Engineer: The target is adenylate kinase from Thermobifida fusca.

Target sequence: MRVVLVGPPGAGKGTQAQILASKLSIPKVSTGDIFRANVSGGTELGKKAQAYMDRGDLVPDEITNAMVRDRLAEDDARAGFLLDGFPRNLAQAETLDEMLADLGVKLDVVLELVVDEEEVIRRLAERARIDNRSDDNEETIRHRLVVYREQTAPLVSFYEKRGLLEKIDAVGPIEEVTQRAMTALKSRA

Starting nanobody, numbered sequentially along the chain: QLQLVESGGGLVQAGGSMRLSCAASRNFFPDDMGWHRQAPGKQRELVAKIDWEDIEYADSVKGRFTISRDNTKNTVYLQMNSLKVEDTAVYYCAARKEDDPDRYWGQGTQVTVSS

A model of the two together, with the target as the first chain:
Amino acid sequence: MRVVLVGPPGAGKGTQAQILASKLSIPKVSTGDIFRANVSGGTELGKKAQAYMDRGDLVPDEITNAMVRDRLAEDDARAGFLLDGFPRNLAQAETLDEMLADLGVKLDVVLELVVDEEEVIRRLAERARIDNRSDDNEETIRHRLVVYREQTAPLVSFYEKRGLLEKIDAVGPIEEVTQRAMTALKSRA
Amino acid sequence: QLQLVESGGGLVQAGGSMRLSCAASRNFFPDDMGWHRQAPGKQRELVAKIDWEDIEYADSVKGRFTISRDNTKNTVYLQMNSLKVEDTAVYYCAARKEDDPDRYWGQGTQVTVSS
Repeated sequence: MRVVLVGPPGAGKGTQAQILASKLSIPKVSTGDIFRANVSGGTELGKKAQAYMDRGDLVPDEITNAMVRDRLAEDDARAGFLLDGFPRNLAQAETLDEMLADLGVKLDVVLELVVDEEEVIRRLAERARIDNRSDDNEETIRHRLVVYREQTAPLVSFYEKRGLLEKIDAVGPIEEVTQRAMTALKSRA
Repeated sequence: QLQLVESGGGLVQAGGSMRLSCAASRNFFPDDMGWHRQAPGKQRELVAKIDWEDIEYADSVKGRFTISRDNTKNTVYLQMNSLKVEDTAVYYCAARKEDDPDRYWGQGTQVTVSS
């Protein structure tokens, strides 16, 4: 099964990605893990990415796309994968379609973790209060949620039009969210 | 045990420049590294954050401050130009892996901008 996971800050996306990948017996493919492997491994792509970070420049999508392509071509990803953090925009989604076509496979489902904005603000504000060192206040959190929705709307629309989108209510205990996601995944098997 | 160690703070005149560094005590390869600051009587606020692809700046520092990271040295930098008295604060280095529940913090370095 080939899955993309999307969701706003505070939705528990990383937690769900770990759990779902384990339950499906597929690798979790995160952009963080891919970058870490290439940078620490000193690959040509890792060196290119490091050169941008040295200057305080954004790493171009071309480099990210190449790292993802290499990762998806690995043997352990042949039977499926769960992508976390990629694609993050429409251009990357179109590139993912090309990568999968080159591999002779298709994406099976895109899971969108859907949250109540006030619940996300409450969760992040409570974490900030407990930590006493949080980097976000309520206004900053609200702004980031607005930016997230605006940036992901074309991506979500793209997958919805293709019949790939499953919206998952991400409110509640981790186990209940996992069960909702697994039910949606099984309906697509 | 992992420690983040800041350096480069001190006293500078308004309009001046300063560069902060923060090094991890061992190889760590966090997903994000950044700088936060706390002025007297205020809450700690984000100044700049850099992860693998994205860079975020507080509105108050955009165009004046530049964050960069050298993963081969486990170090993040903050270049601060056109400093203002309002930039006076204790600056804290921070780092995190996405799957790690804990954020690591330095002990802070004082930056004082005099008029």

All structures and binding outcomes here are computed, not measured.

Is binding diminished in the W52F variant?

Analyst: No, predicted binding is about the same, so the starting design stays. In the binder's CDR2, Trp52 lies against target Gly32, Phe35, Arg36 and Met53. Phenylalanine keeps all but Arg36, suggesting that a smaller aromatic ring covers enough of this patch.

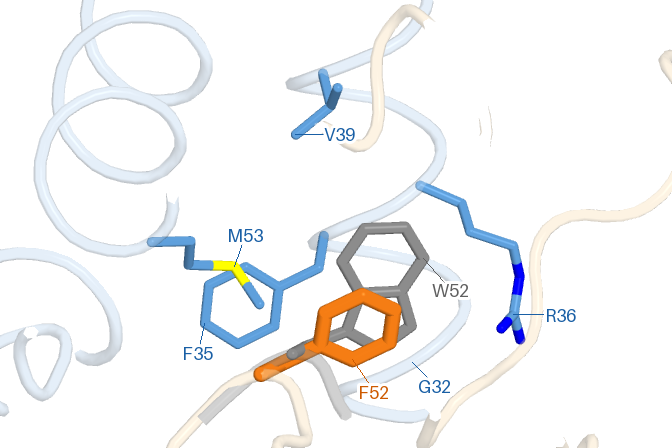
W52F beside target Gly32, Phe35, Arg36 and Met53, with the old side chain gray, the new one orange and target residues blue. Throughout, dashed lines are the polar contacts of just the one model drawn; only those that persist from model to model count as bonds in the text.

Engineer: Could D54Q+I55F cost the binder some of its grip?

Analyst: Yes, the modelled grip loosens greatly. In CDR2, Gln54 makes a hydrogen bond to target Arg88 in place of a salt bridge. Phe55, like isoleucine, meets target Gly56, Asp57 and Leu58, while binder Glu53 loses its hold on target Thr64. Either mutation could be responsible.

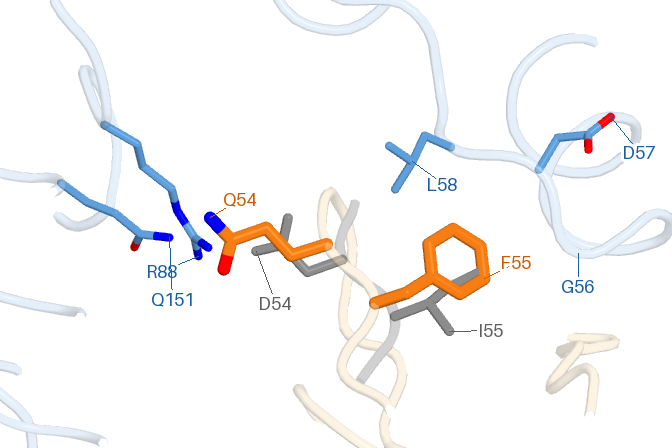
D54Q+I55F with target Gly56, Asp57, Leu58 and Arg88.

Engineer: Is E53M+R103H a gain or a loss, in your view?

Analyst: Seemingly neither; the prediction is a wash. Methionine at binder position 53 gives up a salt bridge to target Arg88 and a hydrogen bond to Thr64, but rests against both. In CDR3, His103 trades a salt bridge with target Asp135 for a hydrogen bond to Asp136. A new bridge from binder Asp51 to target Arg88 may compensate.

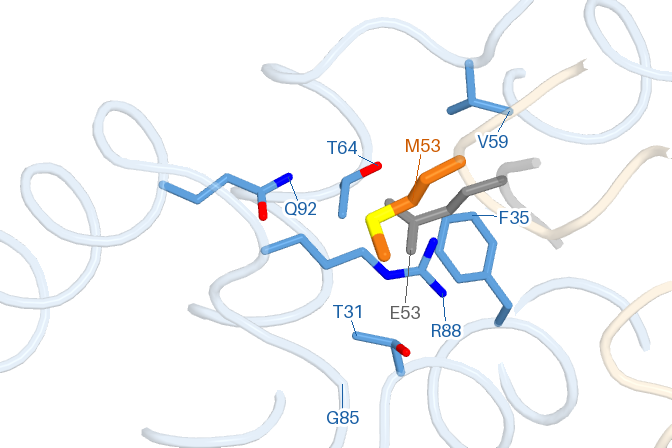
E53M with target Thr31, Phe35, Thr64 and Arg88.

Engineer: If P30Y were adopted, would it be worth keeping?

Analyst: No, predicted binding declines sharply. Pro30 in CDR1 only grazes target Arg36, and the variant cannot be placed reliably, so contacts offer no explanation. Proline may help shape the loop.

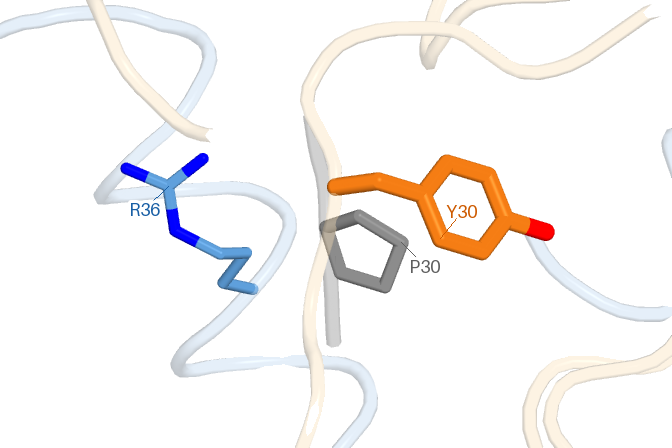
P30Y beside target Arg36.

Engineer: Weaker or stronger: the binder with W52V?

Analyst: Much weaker, as modelled. Of tryptophan's target partners, valine retains only Phe35. A short, branched side chain probably cannot span the patch.

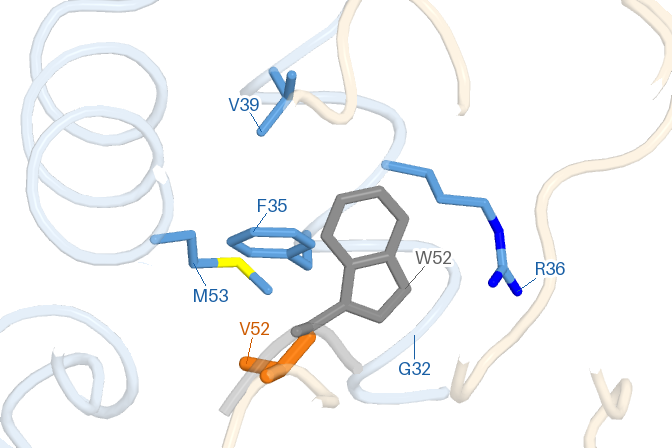
W52V with target Gly32, Phe35, Arg36 and Met53.

Engineer: Is binding diminished with P30Y+I55T?

Analyst: Yes, greatly diminished in the prediction. Binder Ile55 had rested on the target's Gly56 to Leu58 loop, but no dependable pose emerges to show the new contacts. P30Y fares badly alone, so threonine's effect is unclear.

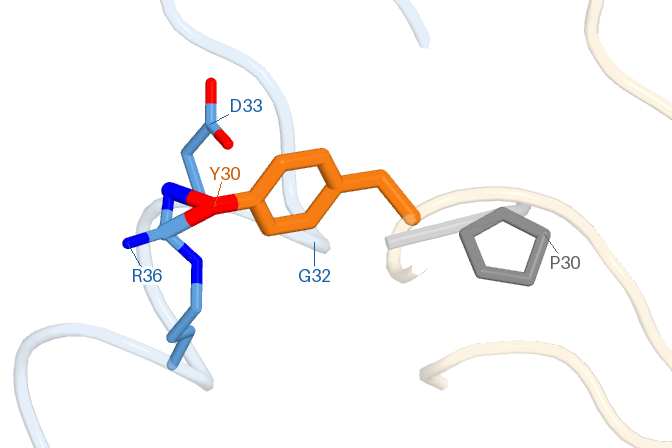
P30Y near target Gly32, Asp33 and Arg36, with the old binder laid onto the new pose.

Engineer: Could E53Y cost some grip?

Analyst: Yes, the computed grip loosens. Tyrosine hydrogen-bonds to target Thr31 and Arg88 and still touches Phe35, but lacks glutamate's salt bridge to Arg88 and its bond to Thr64. The bulky neutral ring seems a poor exchange.

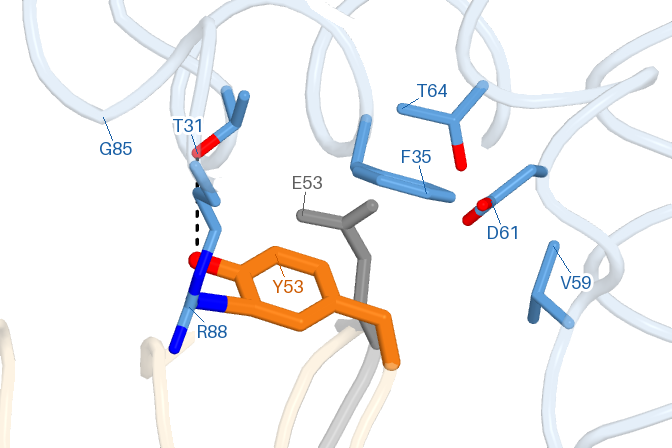
E53Y with target Thr31, Phe35, Thr64 and Arg88.

Engineer: Would you call W52T+K97Q a gain or a loss?

Analyst: Seemingly a large loss in predicted binding. The pair removes the binder's aromatic ring at 52 and a CDR3 positive charge near target Arg36, and the resulting pose is uncertain. The valine result casts suspicion on the lost ring, though neither mutation is isolated.

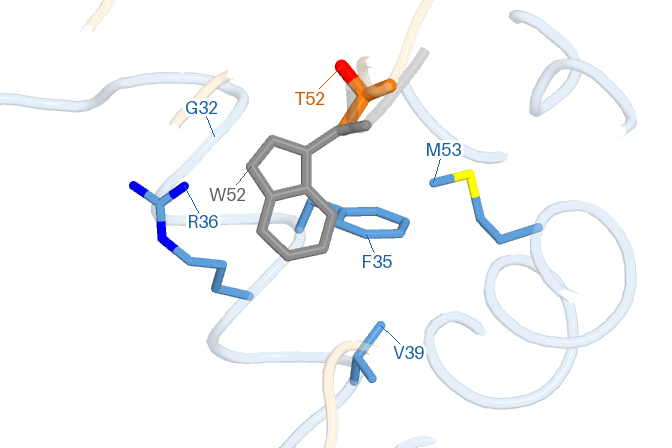
W52T with target Gly32, Phe35, Arg36 and Met53.

Engineer: Would D51V be worth keeping?

Analyst: No, expected binding falls steeply. Asp51 in CDR2 only brushes target Met53, and valine yields no trustworthy placement. The contacts do not explain a loss this large.

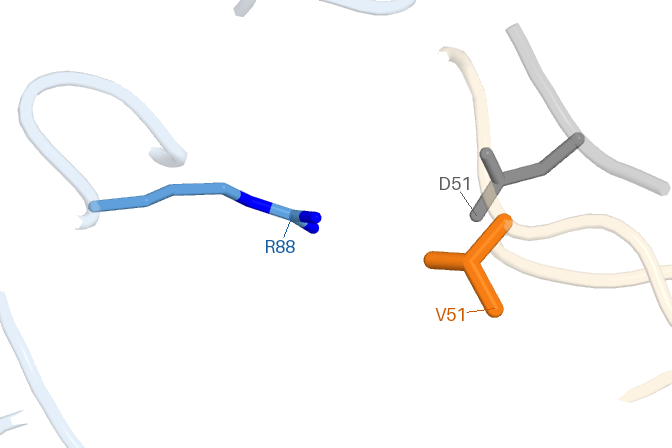
D51V beside target Arg88.

Engineer: Weaker or stronger with F29N?

Analyst: Weaker, by prediction. Phe29 in CDR1 lies against target Arg36 and Ser40, and its backbone hydrogen-bonds to Arg36. Asparagine hardly reaches that arginine, suggesting that a nonpolar side chain helps seat this loop.

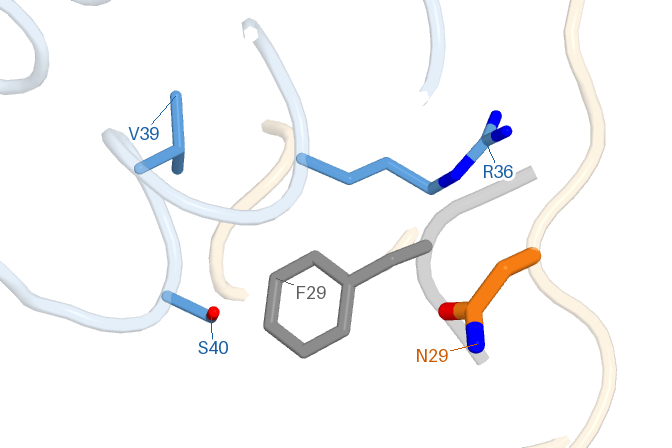
F29N with target Arg36, Val39 and Ser40.

Engineer: Is binding diminished in the P101E+R103P variant?

Analyst: No, predicted binding is slightly enhanced, and this replaces the start as the best design so far. Binder Arg103's salt bridge to target Asp135 disappears, and neither new CDR3 residue makes a lasting contact. However, binder Glu98 gains a salt bridge to target Lys28, and binder Lys97 a backbone hydrogen bond to target Arg36. The pair may act by repositioning the loop.

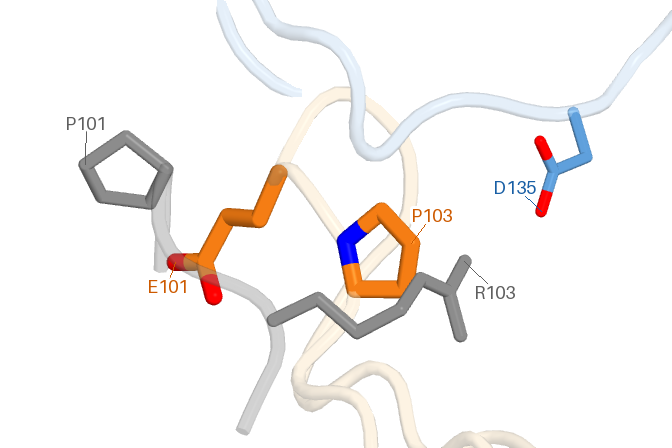
P101E+R103P with target Asp135.

Engineer: Could adding E53L+D100E cost some grip?

Analyst: No, the modelled grip stays about as before, and the pair is not kept. Binder Leu53 replaces glutamate's polar bonds with packing against target Thr31, Phe35, Thr64 and Arg88. In CDR3, Glu100 loses aspartate's contacts with target Gly12, Gly14 and Thr15. Packing may substitute for charge at 53, although the second mutation clouds that inference.

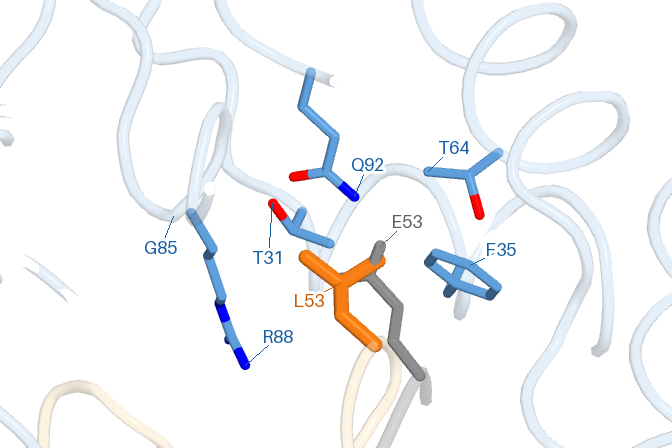
E53L with target Thr31, Phe35, Thr64 and Arg88.

Engineer: Is F29I a gain or a loss?

Analyst: A predicted gain, and it joins the best design so far. Isoleucine keeps the packing and backbone hydrogen bond with target Arg36 while giving up Val39 and Ser40. Binder Phe28 now settles against that arginine too, so a smaller hydrophobic residue may make room for its neighbor.

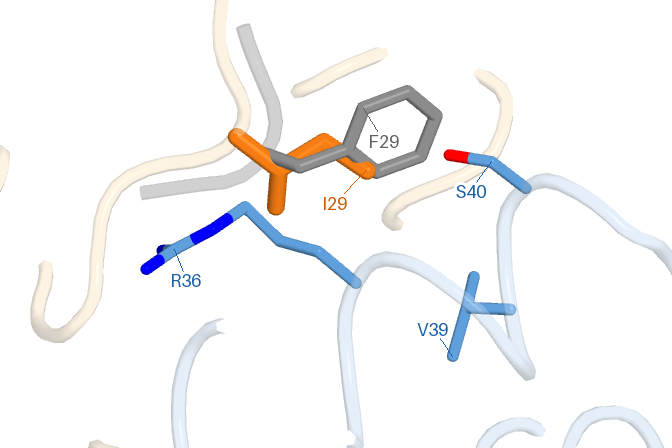
F29I with target Arg36, Val39 and Ser40.

Engineer: If E53R were adopted, would it be worth keeping?

Analyst: No, computed binding declines severely. Glutamate's salt bridge to target Arg88 and hydrogen bonds to Thr64 and Gln92 give way to a positive charge beside Arg88. The binder shifts its pose, plausibly through repulsion.

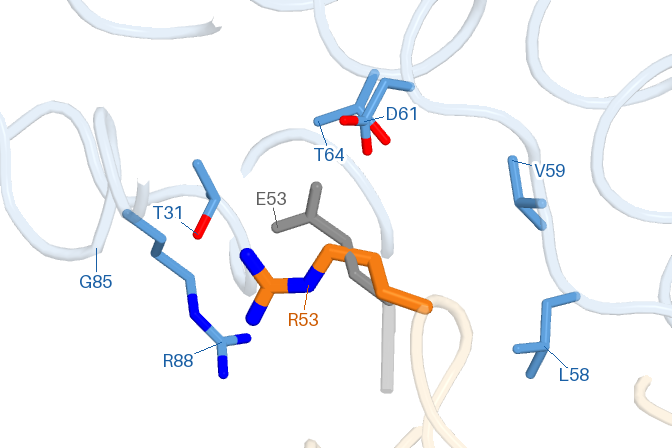
E53R with target Asp61, Thr64 and Arg88.

Engineer: Weaker or stronger: the binder with W52N?

Analyst: Weaker in the prediction. Asparagine still meets target Phe35 and Met53 but loses Gly32 and Arg36. A small polar amide probably cannot replace a broad aromatic face.

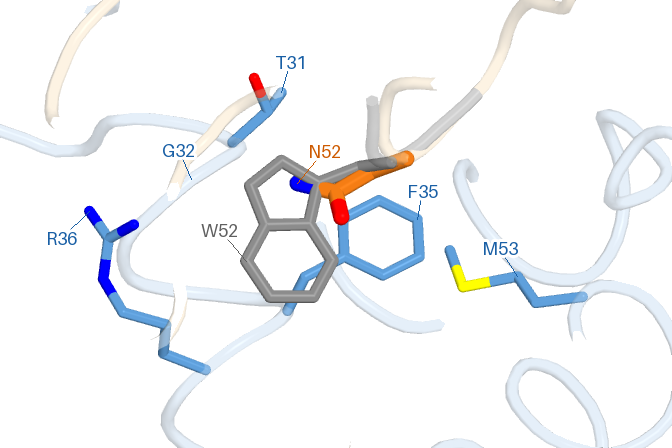
W52N with target Gly32, Phe35, Arg36 and Met53.

Engineer: Is binding diminished with F28N?

Analyst: No, predicted binding is essentially undiminished, though the mutation is not carried forward. This CDR1 position loses its packing against target Arg36. Binder Glu98 gains a salt bridge to that arginine and a hydrogen bond to target Ser30, which may offset the loss.

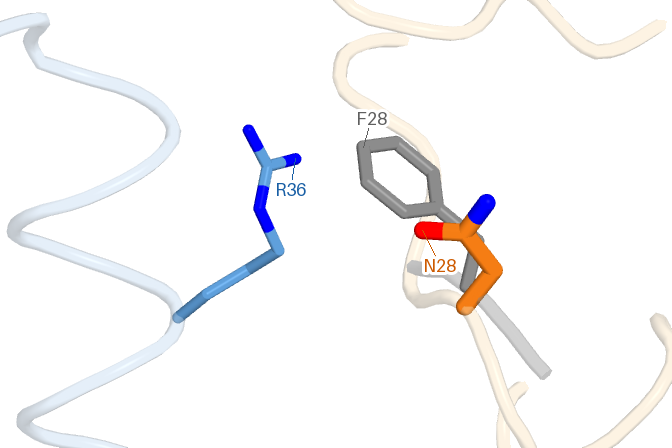
F28N beside target Arg36.

Engineer: Could F28Y cost the binder some grip?

Analyst: No, the predicted grip tightens, and the mutation is kept. Tyrosine preserves the ring's contact with target Arg36 and adds a hydrogen bond to it. Binder Glu98 again engages target Ser30 and Arg36. Since that also happens with asparagine, the advantage probably comes from the ring and hydrogen bond together.

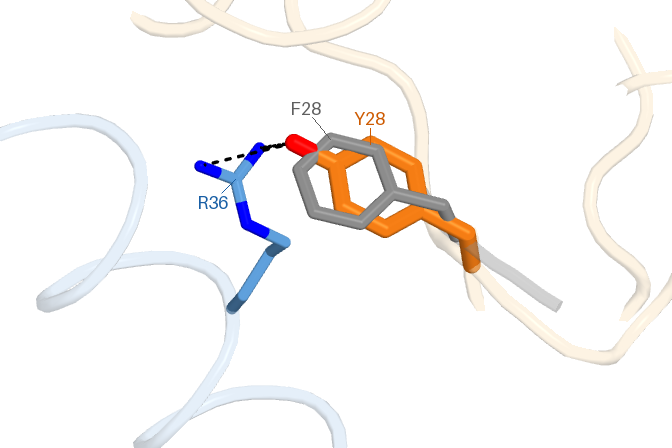
F28Y beside target Arg36.

Engineer: Which design is best overall?

Analyst: The one carrying F28Y+F29I+P101E+R103P. It is predicted to bind far better than the start, with a confidently modelled interface.

Final sequence: QLQLVESGGGLVQAGGSMRLSCAASRNYIPDDMGWHRQAPGKQRELVAKIDWEDIEYADSVKGRFTISRDNTKNTVYLQMNSLKVEDTAVYYCAARKEDDEDPYWGQGTQVTVSS

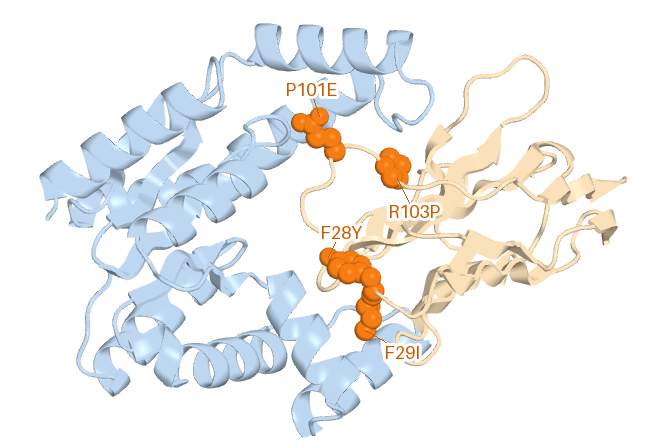
The final complex, with the target pale blue, the binder pale orange and side chains that differ from the start as orange spheres.

Engineer: What does this target want from a binder?

Analyst: The predictions favor surrounding target Arg36 with a hydrogen-bonding aromatic at binder position 28, a compact hydrophobic residue at 29, and the acids Asp31 and Glu98. In CDR2, they favor an aromatic at 52 against target Phe35 and Met53, acids at 53 and 54 facing target Arg88, and Ile55 on the loop around target Leu58. Methionine or leucine at binder 53 appears tolerable, though only paired mutations support that.

In the final model, binder Glu101 forms salt bridges with target Arg123 and Arg127, and binder Pro103 rests on target Asp135, but their separate contributions are unknown. Framework Arg69 and Asn71 add hydrogen bonds to target Gln50.

On the binder, the predictions argue against small nonaromatic residues at 52, arginine or tyrosine at 53, asparagine at 29, tyrosine at 30, valine at 51, and the D54Q+I55F pair.